Designing a nanobody against an HK97 gp10 family phage protein

The target is an HK97 gp10 family phage protein from a Dehalococcoidia bacterium, or possibly one domain of it. The site spans an arginine-rich helical surface, neighbouring loops, and strands where glutamates lie among hydrophobic side chains.

Target sequence: MVTQDLDTRLRTLQRLHRIAGESREGGAGVTEAAEARAVATLEQVWDSAAAEDSTFRESTFVTVTGDGAVQFEWESEAVAIEVVIEPEGGFTVYVHEEGQEPEEWNPAELADATEAIERGWSGTRRAARGV

Starting nanobody (VHH): DVQLVESGGGLVQAGGSLRLSCAASGFTISEYRTYWGRQAPGKGREWVSGINKLGYPAAYASSVKGRFTISRDNAKNTLYLQMNNLKPEDTALYYCARYQNPGSGDDDDDYWGQGTQVTVSS

Backbone model:
Amino acid sequence: MVTQDLDTRLRTLQRLHRIAGESREGGAGVTEAAEARAVATLEQVWDSAAAEDSTFRESTFVTVTGDGAVQFEWESEAVAIEVVIEPEGGFTVYVHEEGQEPEEWNPAELADATEAIERGWSGTRRAARGV
Amino acid sequence: DVQLVESGGGLVQAGGSLRLSCAASGFTISEYRTYWGRQAPGKGREWVSGINKLGYPAAYASSVKGRFTISRDNAKNTLYLQMNNLKPEDTALYYCARYQNPGSGDDDDDYWGQGTQVTVSS
């Protein structure tokens, strides 16, 4: 349980480093600064209330976009969360709950992005609510 | 036995459309996160769009947003990429992939198809 959590975080960071490096081999890609911001994002998210849920931790996925952003994703049977770490330092947080239209948030600061992630995830840890 | 076979690529004029297919075998496509990537000549591999196990599309790369649509047909075990209003800069080898658990310790552990070439002439 705890060992599996360390594995997921470390393997995610290893994947991030590899794919960010690969993105740079063809020219403009994920900068070292953008990669560092993505690392800081994962570290703060791992300390958040969302990461107390093993489903959250085990679902962690990272990729890069062709425009130099890093993207994290988390998912359960009921919700998918995507976080884009923008090259210029802001965030786009996308939350899709089953049966609802997606919500988009554009926080400027990591703490606000973390809060958006926590709110998106916590809303689906309870029984579905009527809207 | 895991295989991903892309098809639907080809030569198309700018402004045209193509629909790519990725036929999966050896696993059930709805049980995994899957995605399309591409690699242009002399460039690194880049994400285009993905689809999670719930069937919801992930964020698209900004260069293709509004023009490309990812979808999945679970009954056919197939992933699709609808590409509209194609531009010469979309010229690339397009491949589909199945996400594997983070890190095997050695290398990239995603399963990849061989890809299908898309060439957009001006």
């Amino acid at each position: 349980m705890v060992t599996q959590d360390l594995d997921t975080r470390l393997r995610t960071l290893q994947r991030l480093h590899r794919i960010a490096g690969e993105s740079r081999e063809g020219g403009a890609g994920v900068t070292e600064a953008a990669e560092a911001r993505a690392v800081a994002t994962l570290e703060q998210v791992w300390d958040s209330a969302a990461a107390e849920d093993s489903t959250f931790r085990e679902s962690t996925f990272v990729t890069v976009t062709g425009d130099g952003a890093v993207q994290f994703e988390w998912e359960s049977e009921a919700v998918a969360i995507e976080v884009v770490i923008e090259p210029e330092g802001g965030f786009t947080v996308y939350v899709h709950e089953e049966g609802q239209e997606p919500e988009e948030w554009n926080p400027a600061e990591l703490a606000d992005a973390t809060e958006a992630i926590e709110r998106g995830w916590s809303g689906t840890r309870r029984a579905a609510r009527g809207v | 036995d895991v295989q991903l076979v892309e098809s639907g690529g080809g030569l198309v004029q700018a402004g045209g459309s193509l629909r790519l297919s990725c036929a999966a075998s050896g696993f059930t496509i709805s049980e995994y996160r899957t995605y399309w990537g591409r690699q242009a000549p002399g460039k690194g591999r880049e994400w285009v769009s993905g689809i999670n196990k719930l069937g919801y599309p992930a964020a698209y790369a900004s260069s293709v947003k509004g023009r490309f649509t990812i979808s999945r047909d679970n009954a056919k075990n197939t992933l699709y990429l609808q590409m509209n209003n194609l531009k010469p800069e979309d010229t690339a080898l397009y491949y589909c992939a199945r996400y594997q658990n983070p890190g095997s310790g050695d290398d990239d552990d995603d399963y990849w198809g061989q890809g299908t070439q898309v060439t957009v002439s001006s």

All structures here are computed, and each effect on binding is judged from a model's assessment of the interface, not measured. Numbering is sequential along each chain and follows no antibody scheme. Each design mutates the baseline, the best binder so far, within its binding loops CDR1, CDR2 and CDR3.

1. We mutate tyrosine 35 to phenylalanine in CDR1 and alanine 58 to arginine in CDR2. Tyr35 grazes target Arg15, while Ala58 brushes target Gln71, Glu73 and Glu82. The design scores below the baseline and is dropped. Phe35 makes no lasting contact, and Arg58 forms salt bridges with both glutamates. However, the binder shifts, losing contacts with target Arg11, Thr60 and Phe61, which may outweigh the new charge pairs.

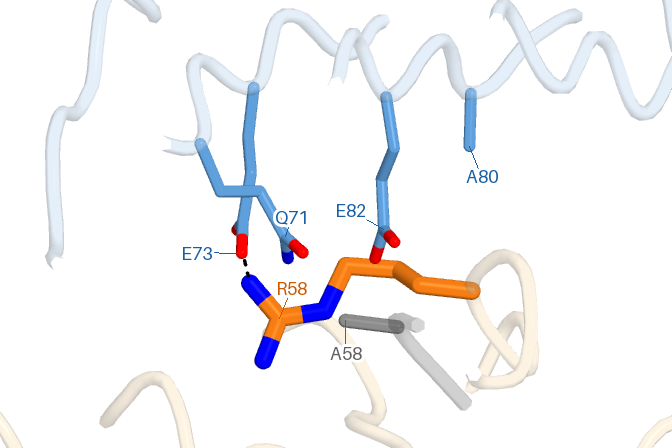
Alanine 58 to arginine near target Gln71, Glu73 and Glu82, with the old side chain gray, the new one orange and target residues blue. In every panel, a dashed line is a polar contact in that particular model; the description keeps to bonds found in a majority of the models.

2. This design changes arginine 33 to threonine in CDR1 and proline 102 to tyrosine in CDR3. Arg33 forms salt bridges with target Glu73 and Glu75, rests against Phe61 and hydrogen-bonds to the Ser59 backbone. Pro102 lies against target Arg11. The pair scores far below the baseline and is discarded. No reliable binding arrangement emerges. Losing the arginine's network is a plausible cause, though the bulky tyrosine may contribute.

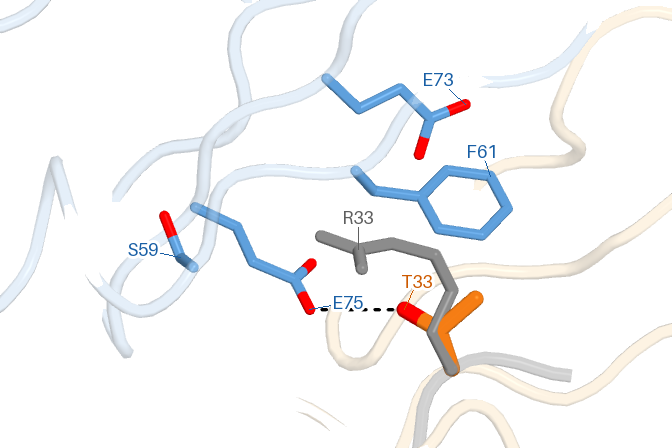
Arginine 33 to threonine, with target Ser59, Phe61, Glu73 and Glu75.

3. In CDR3 we mutate tyrosine 99 to phenylalanine and glycine 103 to alanine. Tyr99 sits against target Arg15 and Phe61 and hydrogen-bonds to the Thr60 backbone, while Gly103 skims target Arg11. The result scores about level with the baseline, which stays. Phe99 keeps only the Phe61 contact, and Ala103 brushes target Gln4 and Thr8. The aromatic ring may therefore matter more than its hydroxyl.

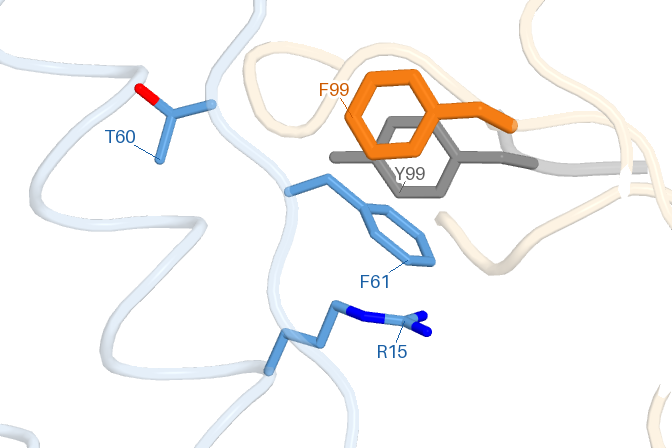
Tyrosine 99 to phenylalanine, with target Arg15, Thr60 and Phe61.

4. Next come proline 57 to asparagine in CDR2 and aspartate 108 to glutamate in CDR3. Pro57 lightly contacts target Glu82, as Asp108 does target Arg15 and Arg18. Scoring far below the baseline, the design is set aside. It cannot be placed with confidence, and such faint contacts do not explain why. Proline's rigidity might help shape CDR2.

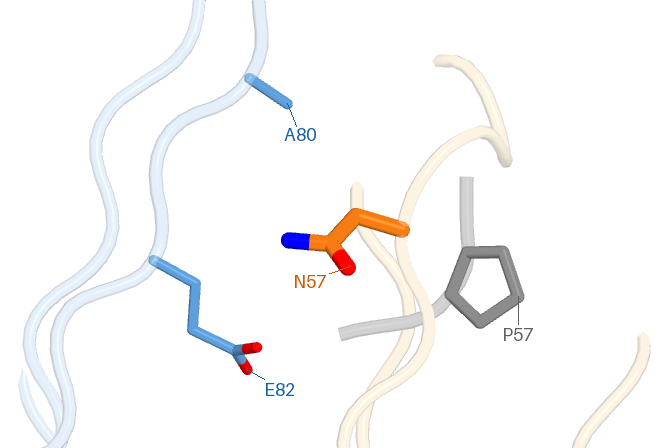
Proline 57 to asparagine, with target Ala80 and Glu82.

5. We change asparagine 52 to histidine in CDR2 and asparagine 101 to glycine in CDR3. Asn52 rests on target Glu75, while Asn101 has no consistent partner. This design scores above the baseline and replaces it. His52 fits against target Glu73, Glu75, Ala80 and Glu82, hydrogen-bonding to Glu75 and Glu82. Binder Ala59 and Pro102 also gain contacts with target Tyr94 and Thr8, respectively. A larger hydrogen-bonding ring plausibly suits this acidic patch, although glycine's flexibility may help too.

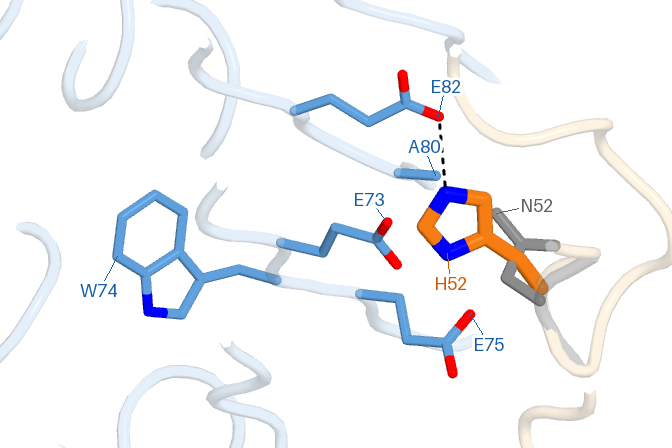
Asparagine 52 to histidine, with target Glu73, Glu75, Ala80 and Glu82.

6. The mutations are alanine 59 to arginine in CDR2 and aspartate 107 to serine in CDR3. Ala59 touches target Tyr94 and hydrogen-bonds through its backbone to Glu82, while Asp107 grazes target Arg18. The pair scores above the baseline, and both are kept. Arg59 retains the backbone bond and lies against target Val84, and Ser107 still grazes Arg18. The longer side chain may pack better, but these modest contact changes leave the cause unclear.

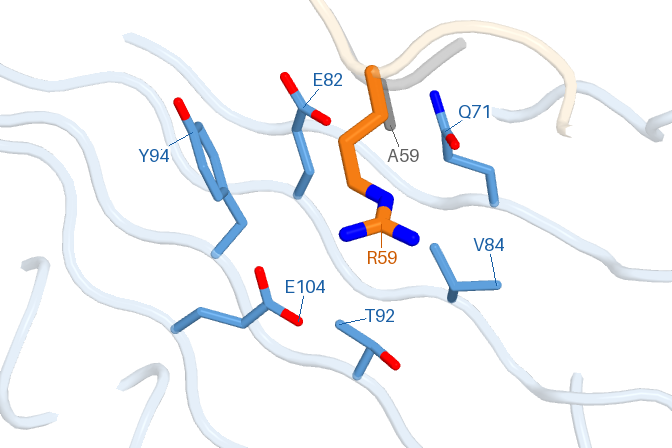
Alanine 59 to arginine, with target Glu82, Val84, Tyr94 and Glu104.

7. Within CDR3 we mutate tyrosine 99 to methionine and aspartate 109 to tryptophan. Tyr99 engages target Arg15, Thr60 and Phe61, and in this baseline Asp109 forms salt bridges with target Arg15 and Arg18. The design scores far below the baseline and is dropped. No dependable complex is predicted. Loss of the ring, loss of the charge or the added bulk could each be responsible.

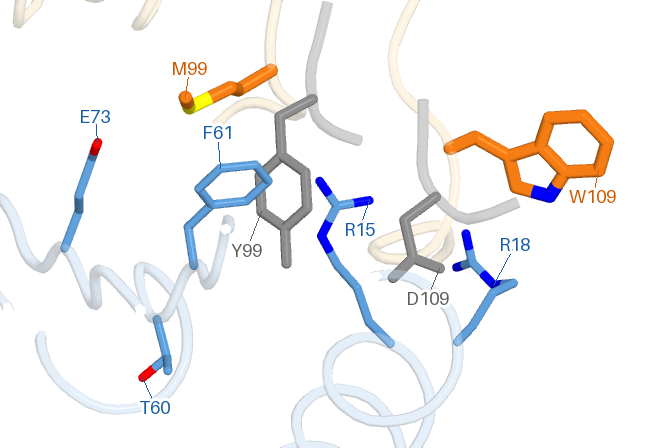
Tyrosine 99 to methionine and aspartate 109 to tryptophan, with target Arg15, Arg18, Thr60 and Phe61.

8. This design combines tyrosine 99 to aspartate with glycine 103 to isoleucine. Tyr99 lies against target Arg15 and Phe61, and Gly103 just reaches target Arg11. It scores far below the baseline, which stands. Ile103 settles against Arg11, but Asp99 holds no stable contact, and binder Trp47, Lys53 and Leu54 lose interactions with target Phe61, Glu75 and Glu77, respectively. A short, charged side chain probably substitutes poorly for a ring beside Phe61.

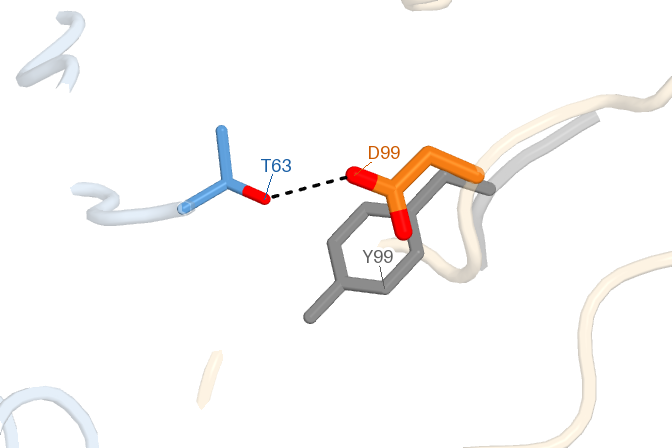
Tyrosine 99 to aspartate near target Thr63, with the old binder laid onto the new pose.

9. Here tyrosine 99 to aspartate accompanies aspartate 109 to serine. Both original residues contact target Arg15, with Tyr99 also reaching Thr60 and Phe61, and Asp109 reaching Arg18. The combination scores far below the baseline and is discarded. Its placement is uncertain. Sharing Asp99 with the previous design makes that residue the likelier cause, without isolating it.

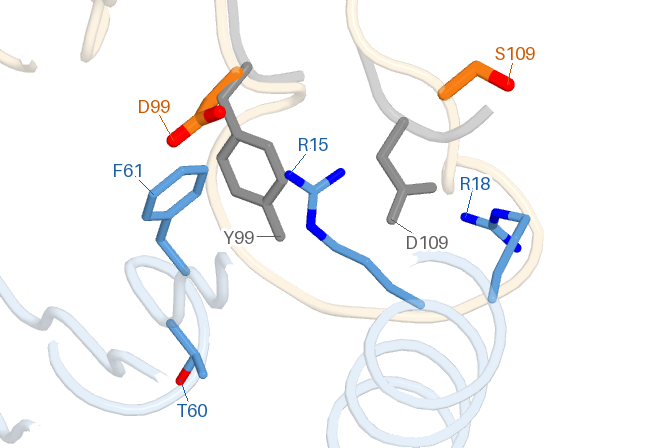
Tyrosine 99 to aspartate and aspartate 109 to serine, laid onto the earlier pose, with target Arg15, Arg18, Thr60 and Phe61.

10. We mutate glycine 105 to glutamate and aspartate 109 to lysine, both in CDR3. Gly105 skims target Arg11, while Asp109 pairs with target Arg15 and Arg18. The design scores about the same as the baseline, so neither mutation is kept. Glu105 still only skims Arg11, and Lys109 finds no lasting partner. Among other shifts, target Glu82 loses binder His52 and gains a salt bridge with binder Arg59. The Asp109 bridges appear dispensable, or at least replaceable, which points further toward position 99 in designs 7 and 9.

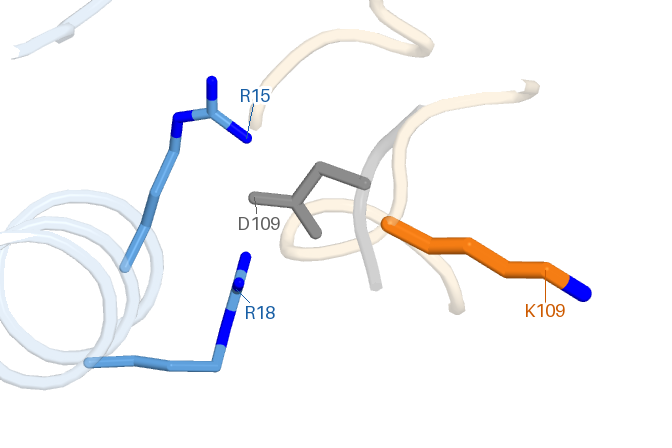
Aspartate 109 to lysine, with target Arg15 and Arg18.

11. Now we change leucine 54 to valine in CDR2 and tyrosine 99 to methionine. Leu54 covers target Glu77, Ala78 and Val79, and Tyr99 meets target Arg15, Thr60 and Phe61. The result scores far below the baseline and is dropped. There is no trustworthy complex to inspect. The missing ring is again a suspect, though the shorter valine may also lose packing.

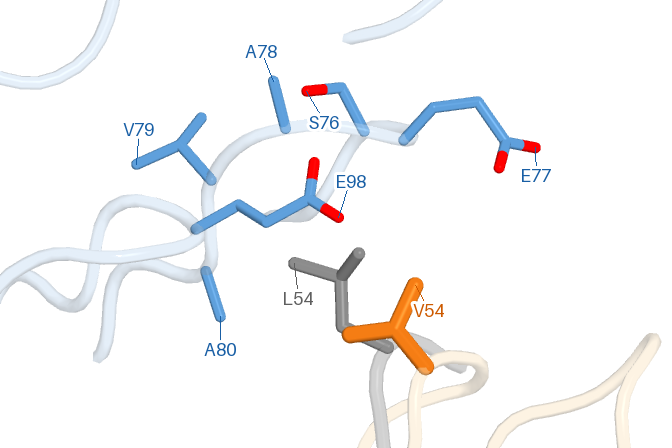
Leucine 54 to valine, laid onto the earlier pose, with target Glu77, Ala78 and Val79.

12. The CDR3 mutations here are glycine 103 to glutamine and serine 107 to tryptophan. The old residues only brush target Arg11 and Arg18, respectively. The design scores above the baseline and takes its place. Gln103 remains marginal, whereas Trp107 lies against target Ile19 and Val64. Binder Arg45, Trp47 and Pro102 gain interactions, while Asp109 loses its bridge to target Arg18 and His52 its packing against target Glu82. Covering a hydrophobic patch with the indole ring is the likeliest benefit, though the two mutations are not tested separately.

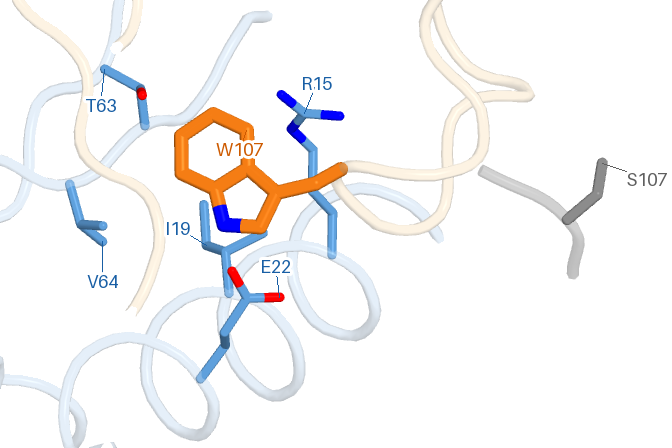
Serine 107 to tryptophan near target Ile19 and Val64, with the old binder laid onto the new pose.

13. We mutate arginine 59 to alanine and tyrosine 99 to valine. Arg59 now rests against target Glu82 and Tyr94 and forms a salt bridge with Glu104, while Tyr99 still engages target Arg15, Thr60 and Phe61. This pair scores far below the baseline and is set aside. Ala59 keeps only the backbone bond to Glu82, and Val99 only the Phe61 contact. Shortening both side chains probably strips too much from the interface.

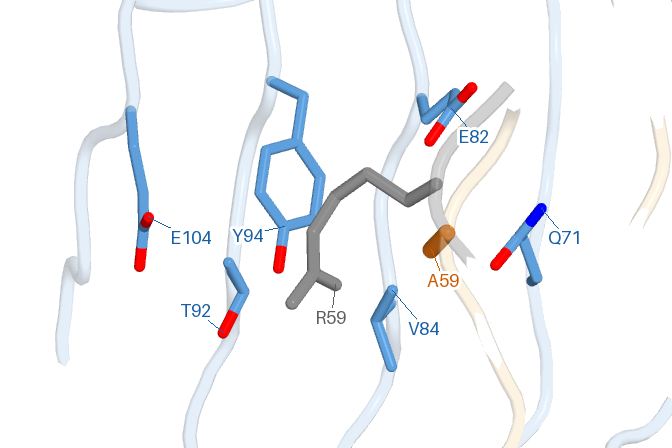
Arginine 59 to alanine, with target Glu82, Tyr94 and Glu104.

14. This design joins tyrosine 56 to arginine in CDR2 with tyrosine 99 to asparagine. Tyr56 lies against target His96 and Glu98 and hydrogen-bonds to the backbone of target Gly99. Binder Tyr99 contacts target Arg15, Thr60 and Phe61. The design scores far below the baseline, which is retained. Its position on the target is unresolved. Removing the ring at binder position 99 may suffice to explain this, leaving the effect of Arg56 unknown.

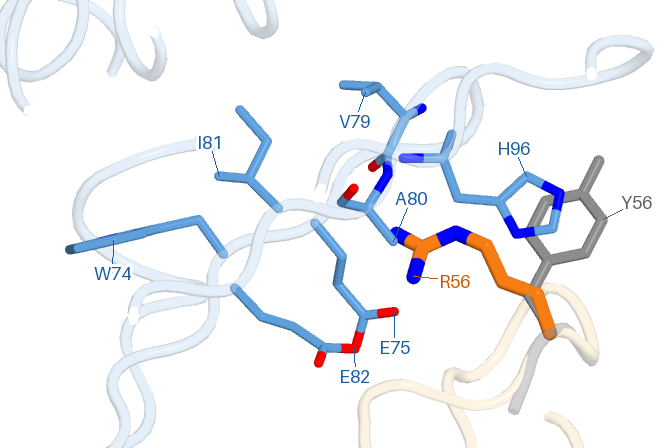
Tyrosine 56 to arginine, laid onto the earlier pose, with target Glu75, Glu82 and His96.

15. We change leucine 54 to isoleucine in CDR2 and aspartate 110 to proline in CDR3. Leu54 touches target Glu77 and Ala78, and Asp110 forms a salt bridge with target Arg15. Together they score far below the baseline and are discarded. No convincing complex results. Proline removes a charge pair and may distort the loop, while isoleucine's different branching could also fit poorly.

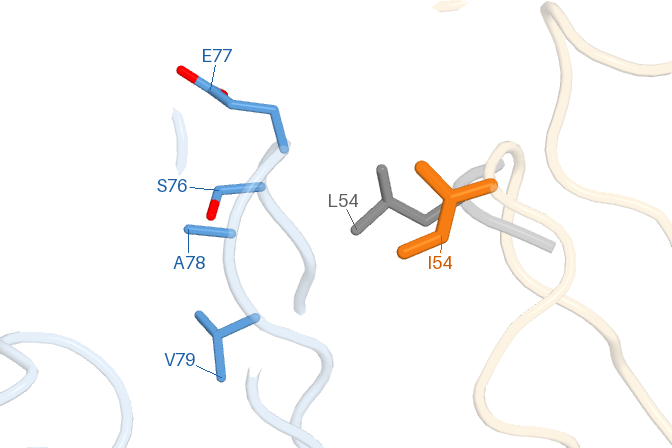
Leucine 54 to isoleucine, laid onto the earlier pose, with target Glu77, Ala78 and Val79.

The best overall is design 12, which carries His52, Arg59, Gly101, Gln103 and Trp107. It scores far above the starting nanobody, and its interface is predicted with moderate confidence.

Final sequence: DVQLVESGGGLVQAGGSLRLSCAASGFTISEYRTYWGRQAPGKGREWVSGIHKLGYPARYASSVKGRFTISRDNAKNTLYLQMNNLKPEDTALYYCARYQGPQSGDWDDDYWGQGTQVTVSS

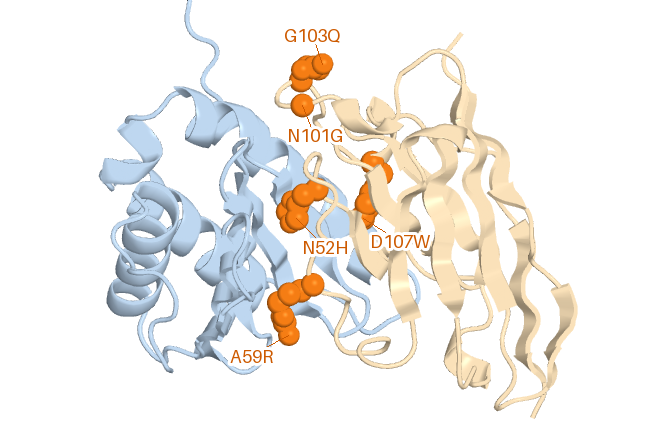
The final complex, with the target pale blue, the binder pale orange and side chains that differ from the start as orange spheres.

Against this target, the predictions favor positive charges and hydrogen-bond donors facing the acidic strands. Binder Arg33 pairs with target Glu73 and Glu75, His52 bonds to target Glu75 and Glu82, and Arg59 reaches target Glu104. On the basic helix, binder Asp110 pairs with target Arg15, while the acid at binder position 109 seems less important.

They also favor aromatic side chains on the hydrophobic patches: tyrosine or phenylalanine at binder position 99 beside target Phe61, and tryptophan at 107 over target Ile19 and Val64. Binder Leu54 and Tyr56 pack against target loops, with support from framework Arg45 at target Glu22 and Trp47 at target Phe61 and Thr63.

The clearest thing to avoid is a nonaromatic residue at binder position 99. Removing Arg33 or Pro57, placing proline at 110, or adding salt bridges at the cost of shifting the binder also looks risky. Because every design carries paired mutations, these preferences for individual positions remain inferences.